Biochemist: An isoleucine lies among acidic side chains on a helical face of our target, a plasmid stabilization system protein from Gammaproteobacteria.

Its sequence is: MPKVKVSKEAATELEEAAAWYEKEQVGLGSRLIDAFEHAIQLLREPNPPLTPVQGEAARLGGKKLILHRFPFSLITVQFDQTITVVAFAHHSRKPGYWKERINL

The starting nanobody is: QLQLVESGGGLVQPGGSLRLSCEASGFPIFLLRQYWYRQAPGKQRELVAFIFGAGRINYADSVKGRFTISRDNAKNTVYLQMNSLRPEDTAIYYCVTNRWFTEDGTDYWGKGTPVTVSS

Structure prediction before any mutation:
Amino acid sequence: MPKVKVSKEAATELEEAAAWYEKEQVGLGSRLIDAFEHAIQLLREPNPPLTPVQGEAARLGGKKLILHRFPFSLITVQFDQTITVVAFAHHSRKPGYWKERINL
Amino acid sequence: QLQLVESGGGLVQPGGSLRLSCEASGFPIFLLRQYWYRQAPGKQRELVAFIFGAGRINYADSVKGRFTISRDNAKNTVYLQMNSLRPEDTAIYYCVTNRWFTEDGTDYWGKGTPVTVSS
Repeated sequence: MPKVKVSKEAATELEEAAAWYEKEQVGLGSRLIDAFEHAIQLLREPNPPLTPVQGEAARLGGKKLILHRFPFSLITVQFDQTITVVAFAHHSRKPGYWKERINL
Repeated sequence: QLQLVESGGGLVQPGGSLRLSCEASGFPIFLLRQYWYRQAPGKQRELVAFIFGAGRINYADSVKGRFTISRDNAKNTVYLQMNSLRPEDTAIYYCVTNRWFTEDGTDYWGKGTPVTVSS
């Protein structure tokens, strides 16, 4: 089973989103955290529901997992037995804004 | 910087109750996984309970029905209500948290609060 890591950049994006939702409605930030945790568990399974990202980043192995009920995707790369979440990307952000994180 | 301070431990008779508190500072606890661990002298550290998300809670079998974990996000505090205490619950109790979303997986540990259950 692959090891799953979350980069500092992705964690920061998640934390900021969760804080924003919690201010909008008590409990919503916690529900986003639950959705993210479920997504992480899916990444540990043998066939995670990943699709290639658009453009050149797909050549570098960039993939995404789209969250249910929240407008976010986990952007991932895999090296060896480790999947790294490099971005927690809101669907309204510029596509590929995270590209520089893949080669780091 | 994230810091954890436990309190509420002490000496209690079998059948008694204690409420442990773990106050966090430097980071909102609703973004964290919160755990209670305990360690008796000469024994391995064991997980007692955890809480995270919108109320995902789990207990060790040895404490189910007797212990209750909860949190108060406004006070940034996690609690462990311990009822029907037994001599085998005697241990140092630690509040532990992680920002499980970080690459380093760093656990933050309180200094511990001792609990003694004895006649």

How do they meet?

Structural biologist: All the structures and binding effects here are predicted by computer rather than measured in a laboratory. Numbering is sequential along each chain, with no antibody scheme. That isoleucine is target Ile33, touched by the binder's Leu31 in CDR1. Binder Arg33 and Arg99 form salt bridges with target Glu37 and Glu15 respectively, while binder Phe30, Trp100 and Phe101 rest against the helices.

Biochemist: What does the first round, E103G in CDR3, do?

Structural biologist: The modelled interface improves greatly, and the edit stays. The glutamate lay against target Ser7, whereas glycine only grazes Val6. Elsewhere, binder framework residues gain hydrogen bonds: Arg71 to target Ser30, and Asn73 to target Glu22 and Ser30. Removing the side chain may let the nanobody settle differently.

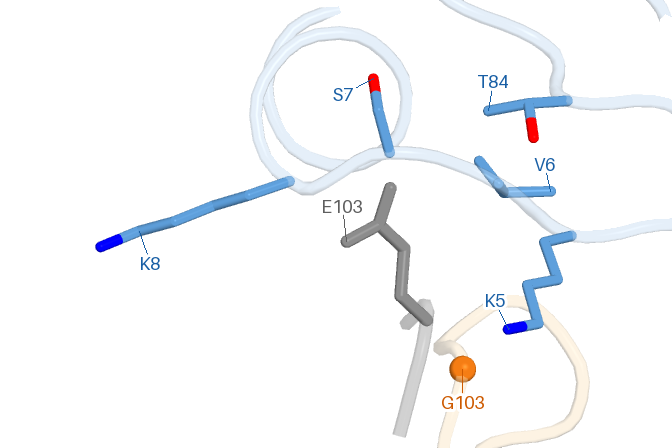
E103G near target Val6 and Ser7, with the old side chain gray, the new residue orange and target residues blue. These views use one predicted model apiece and draw its polar contacts as dashes; the text follows the consensus of the predictions, so the two can differ.

Biochemist: And L31I in CDR1?

Structural biologist: It is predicted to bind more tightly and is carried forward. Isoleucine keeps leucine's contacts with target Glu15 and Ile33 and adds Ala18, while binder Phe30 gains target Ser30 and Ile33. Branching nearer the backbone seems to suit this patch.

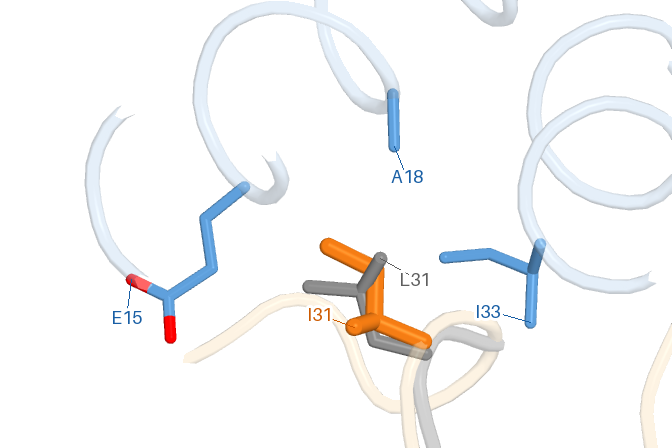
L31I with target Glu15, Ala18 and Ile33.

Biochemist: What about F101H in CDR3?

Structural biologist: The modelled interface deteriorates, so phenylalanine stays. Its ring covered target Val6, Ala11, Leu14 and Glu15; histidine lies against Lys8 instead, and CDR1 loses its packing against target Ile33. The more polar ring probably suits that largely nonpolar patch less well.

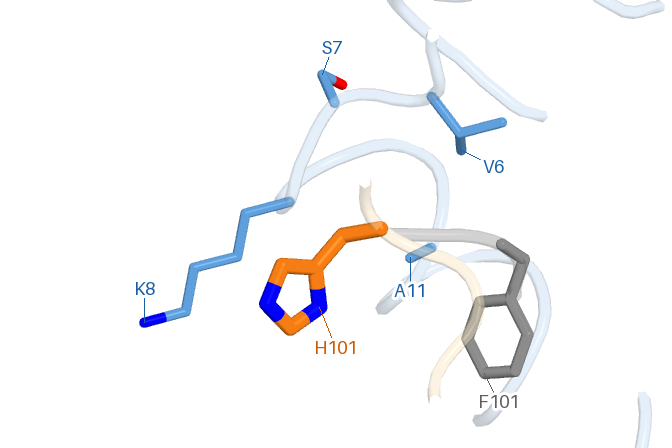
F101H near target Val6, Lys8 and Ala11, with the old binder laid onto the new pose.

Biochemist: How does R33T in CDR1 fare?

Structural biologist: It is predicted to bind much more weakly and is dropped. By now binder Arg33 only brushes target Glu37, and threonine makes no lasting contact. Losing positive charge near an acidic surface may matter, but the contacts don't explain so large an effect.

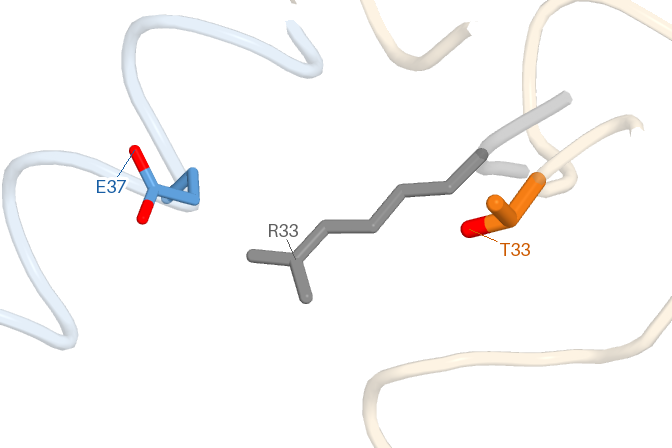
R33T with target Glu37.

Biochemist: What comes of F101Y with T102L in CDR3?

Structural biologist: The modelled interface improves, and both join the best design so far. Tyrosine retains packing against target Ala11, Leu14 and Glu15, though not Val6, and adds a hydrogen bond to Glu15. Leucine, like threonine, only skims target Val6 and Ala11. This round cannot separate their effects.

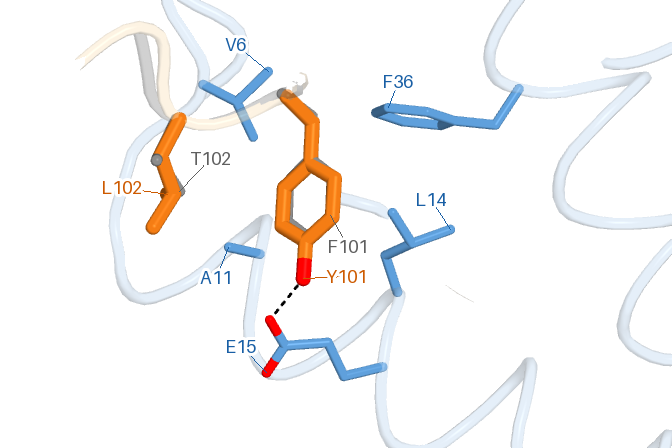
F101Y and T102L with target Val6, Ala11, Leu14 and Glu15.

Biochemist: And F52Q in CDR2?

Structural biologist: Predicted binding is weaker, so it is set aside. Phenylalanine lightly touched target Asp34 and Glu37. Glutamine hydrogen-bonds to Glu37, but binder Phe30 loses target Ile33, which may outweigh the new bond.

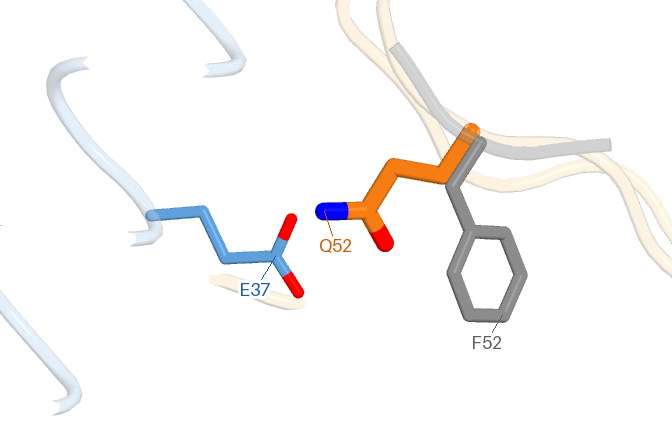
F52Q with target Glu37.

Biochemist: What happens with A54H and R56T in CDR2, plus R99Y and Y101V in CDR3?

Structural biologist: The modelled interface deteriorates sharply, and none is kept. No reliable pose emerges. Previously, binder Ala54 nestled against target Ser30 and Arg31, the binder arginines paired with target Glu37 and Glu15, and the tyrosine bonded to Glu15. Lost charge pairing is a plausible cause, but no single edit can be blamed.

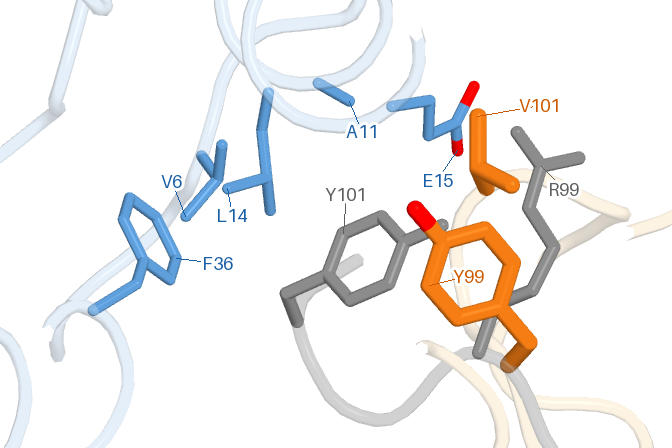
Y101V and R99Y near target Ala11, Leu14 and Glu15, with the variant laid onto the earlier design's pose.

Biochemist: What about Y101F alone?

Structural biologist: That design is predicted to bind more weakly, so tyrosine remains. Phenylalanine still meets target Ala11 and Glu15 but loses Leu14 and the hydrogen bond, and binder Phe30 slips off target Ile33. With binder Leu102 unchanged, this isolates the tyrosine's hydroxyl as useful.

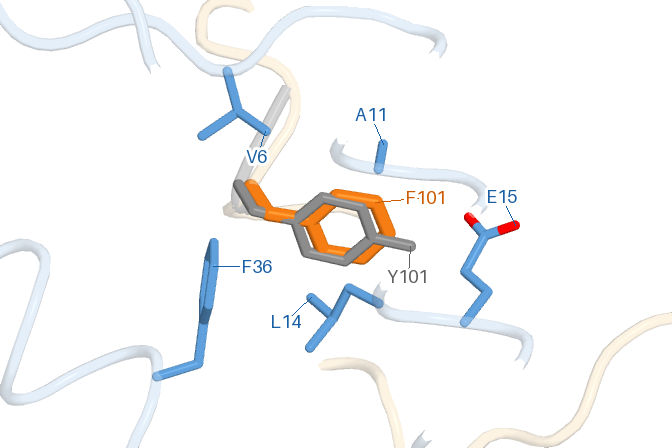
Y101F with target Ala11, Leu14 and Glu15.

Biochemist: And F52V?

Structural biologist: The modelled interface deteriorates, and the edit is discarded. Valine grazes target Asp34 and Glu37 much as phenylalanine does, so local contacts explain little. As with glutamine, binder Phe30 loses target Ile33, suggesting an indirect effect.

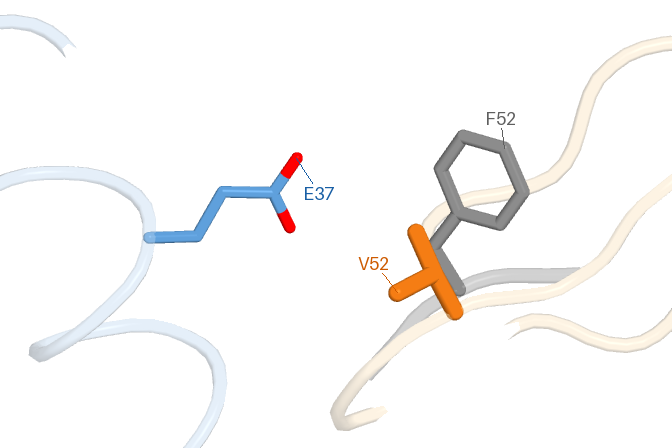
F52V with target Glu37.

Biochemist: How does R99S in CDR3 turn out?

Structural biologist: It is predicted to bind far more weakly, so arginine stays. Arginine formed a salt bridge with target Glu15, whereas the serine variant cannot be placed with confidence. That long, positive side chain probably anchors the loop.

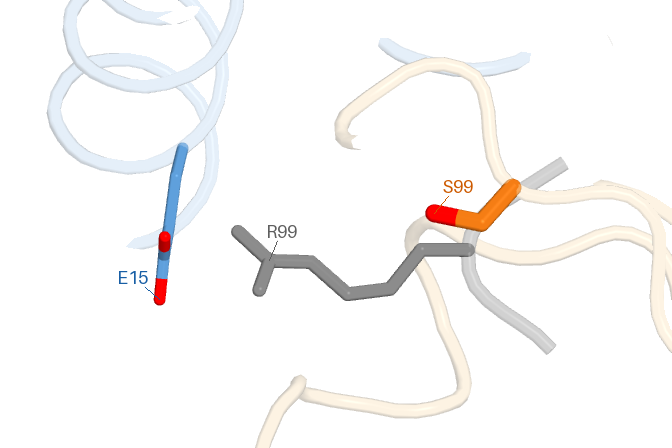
R99S with target Glu15.

Biochemist: What does I31W do in CDR1?

Structural biologist: The modelled interface deteriorates markedly, and isoleucine is retained. Tryptophan keeps target Glu15, Ala18 and Ile33 and adds Ala19, but binder Phe30 and Asn73 lose packing against target Ile33 and Glu22 respectively. Its bulk may displace its neighbours.

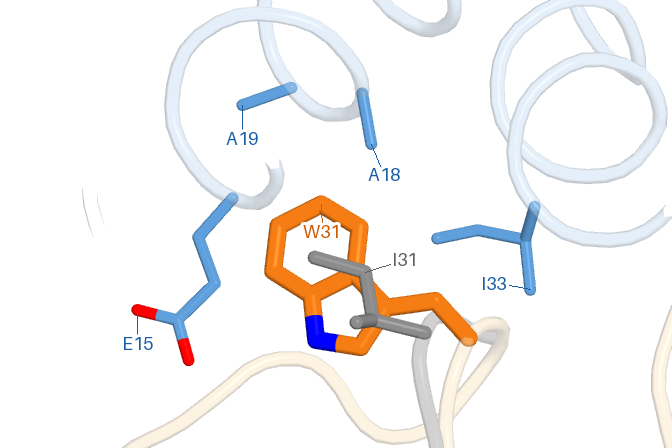
I31W with target Glu15, Ala18, Ala19 and Ile33.

Biochemist: And F27W, F30M, G53S and R99L, spread across the CDRs?

Structural biologist: Predicted binding is much weaker, and all are dropped. There is no dependable pose to inspect. Beforehand, binder Phe27 touched target Glu15, binder Phe30 reached across both helices, and binder Gly53 skimmed the surface. Losing the Arg99 salt bridge could suffice, judging by R99S, but the other edits may contribute.

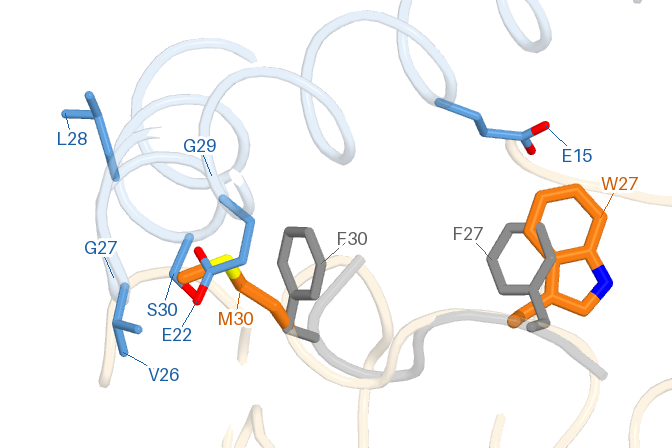
F30M and F27W near target Glu15, Glu22, Gly29 and Ser30, with the variant laid onto the earlier design's pose.

Biochemist: What about I31N?

Structural biologist: The modelled interface deteriorates greatly, so isoleucine stays. Asparagine holds target Ile33 but loses Glu15 and Ala18, while binder Phe30 trades target Ser30 and Ile33 for Ala19. Taken with leucine and tryptophan, this suggests the position needs both nonpolar character and a particular shape.

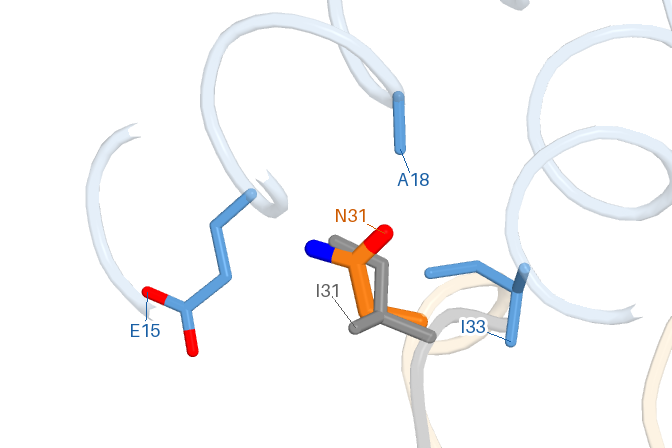
I31N with target Glu15, Ala18 and Ile33.

Biochemist: How do F27Y in CDR1 and F52L in CDR2 fare together?

Structural biologist: The variant is predicted to bind far more weakly and is not kept. Tyrosine meets target Glu15 as phenylalanine did, and leucine brushes Glu37 but no longer Asp34. Binder Ala54 shifts its packing from target Ser30 and Arg31 to Asp34, and binder Arg71 loses its bond to Ser30. Either edit could be responsible.

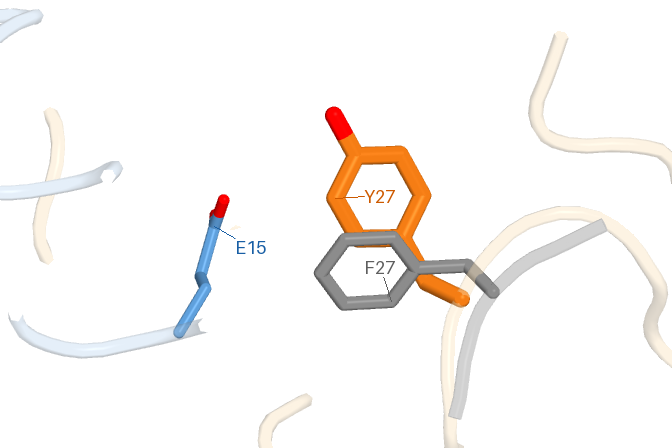
F27Y with target Glu15.

Biochemist: And R56K in CDR2?

Structural biologist: The modelled interface is essentially unchanged, and the best design so far keeps arginine. Both side chains form a salt bridge with target Glu37, so the charge seems to matter more than the group carrying it.

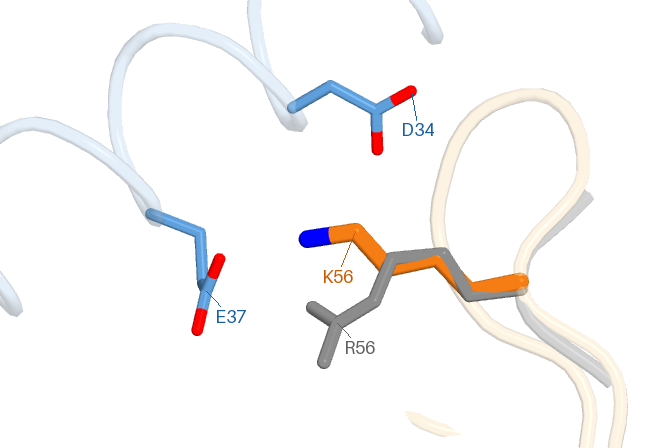
R56K with target Asp34 and Glu37.

Biochemist: What of Q34T in CDR1, F52Q and G55T in CDR2, and G103E in CDR3?

Structural biologist: This design is predicted to bind more tightly, and all four are carried forward. Gln52 hydrogen-bonds to target Glu37, which phenylalanine only grazed. Neither glycine had a lasting contact; now Thr55 hydrogen-bonds to target Asp34, and Glu103 lies against target Lys3 and Lys5, forming a salt bridge with Lys3. Binder position 34 still makes no steady contact.

Gln52 alone was unfavorable, and removing Glu103 helped earlier, when it sat by target Ser7. Their effects may depend on context, or the other edits may compensate.

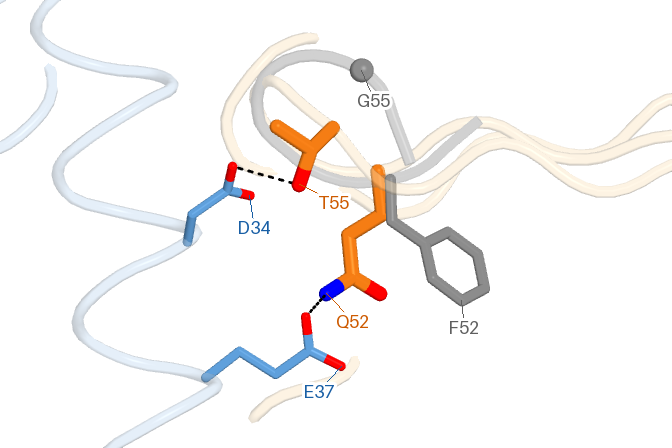
F52Q and G55T with target Asp34 and Glu37.

Biochemist: And G53A in CDR2 with E103I in CDR3?

Structural biologist: The modelled interface deteriorates steeply, and neither stays. Alanine presses against target Ile33 and Asp34, which glycine only skimmed, and binder Ala54 loses target Arg31. Isoleucine keeps target Lys5 but gives up Lys3 and its salt bridge. Crowding, lost charge or both could explain it.

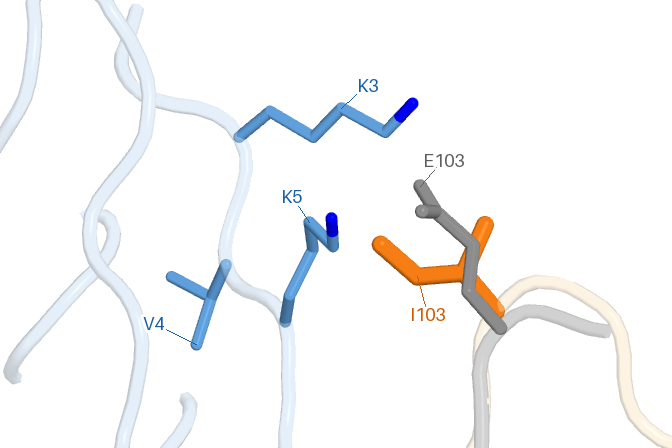
E103I with target Lys3, Val4 and Lys5.

Biochemist: Which design is best overall?

Structural biologist: The one carrying L31I, Q34T, F52Q, G55T, F101Y and T102L, with position 103 back at glutamate. It is predicted to bind far more tightly than the start, with a confidently modelled interface.

Its sequence is: QLQLVESGGGLVQPGGSLRLSCEASGFPIFILRTYWYRQAPGKQRELVAFIQGATRINYADSVKGRFTISRDNAKNTVYLQMNSLRPEDTAIYYCVTNRWYLEDGTDYWGKGTPVTVSS

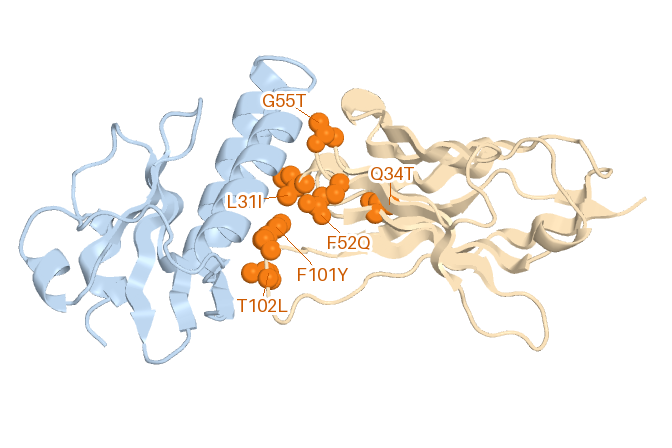
The whole final complex, with the target pale blue, the binder pale orange and side chains that differ from the start as orange spheres.

Biochemist: So what does this target want from a binder?

Structural biologist: The predictions favor a nonpolar centre ringed by complementary charges and hydrogen bonds. Binder Phe30 and a compact, branched Ile31 cover target Ala18 and Ile33, with binder Trp100 alongside. Target Glu15 is best served by arginine at binder position 99 and tyrosine at 101, whose ring also covers target Ala11 and Leu14. Target Glu37 accepts arginine or lysine at binder position 56. Binder Gln52, Thr55 and Glu103 supply polar partners for target Glu37, Asp34 and Lys3, though their benefit appears only within a combined change.

The predictions disfavor a bulky or polar residue at binder position 31, histidine at 101, replacing Phe52 on its own, and removing binder Arg33 or Arg99. They also caution against gaining a local contact at the cost of binder Phe30's hold on target Ile33.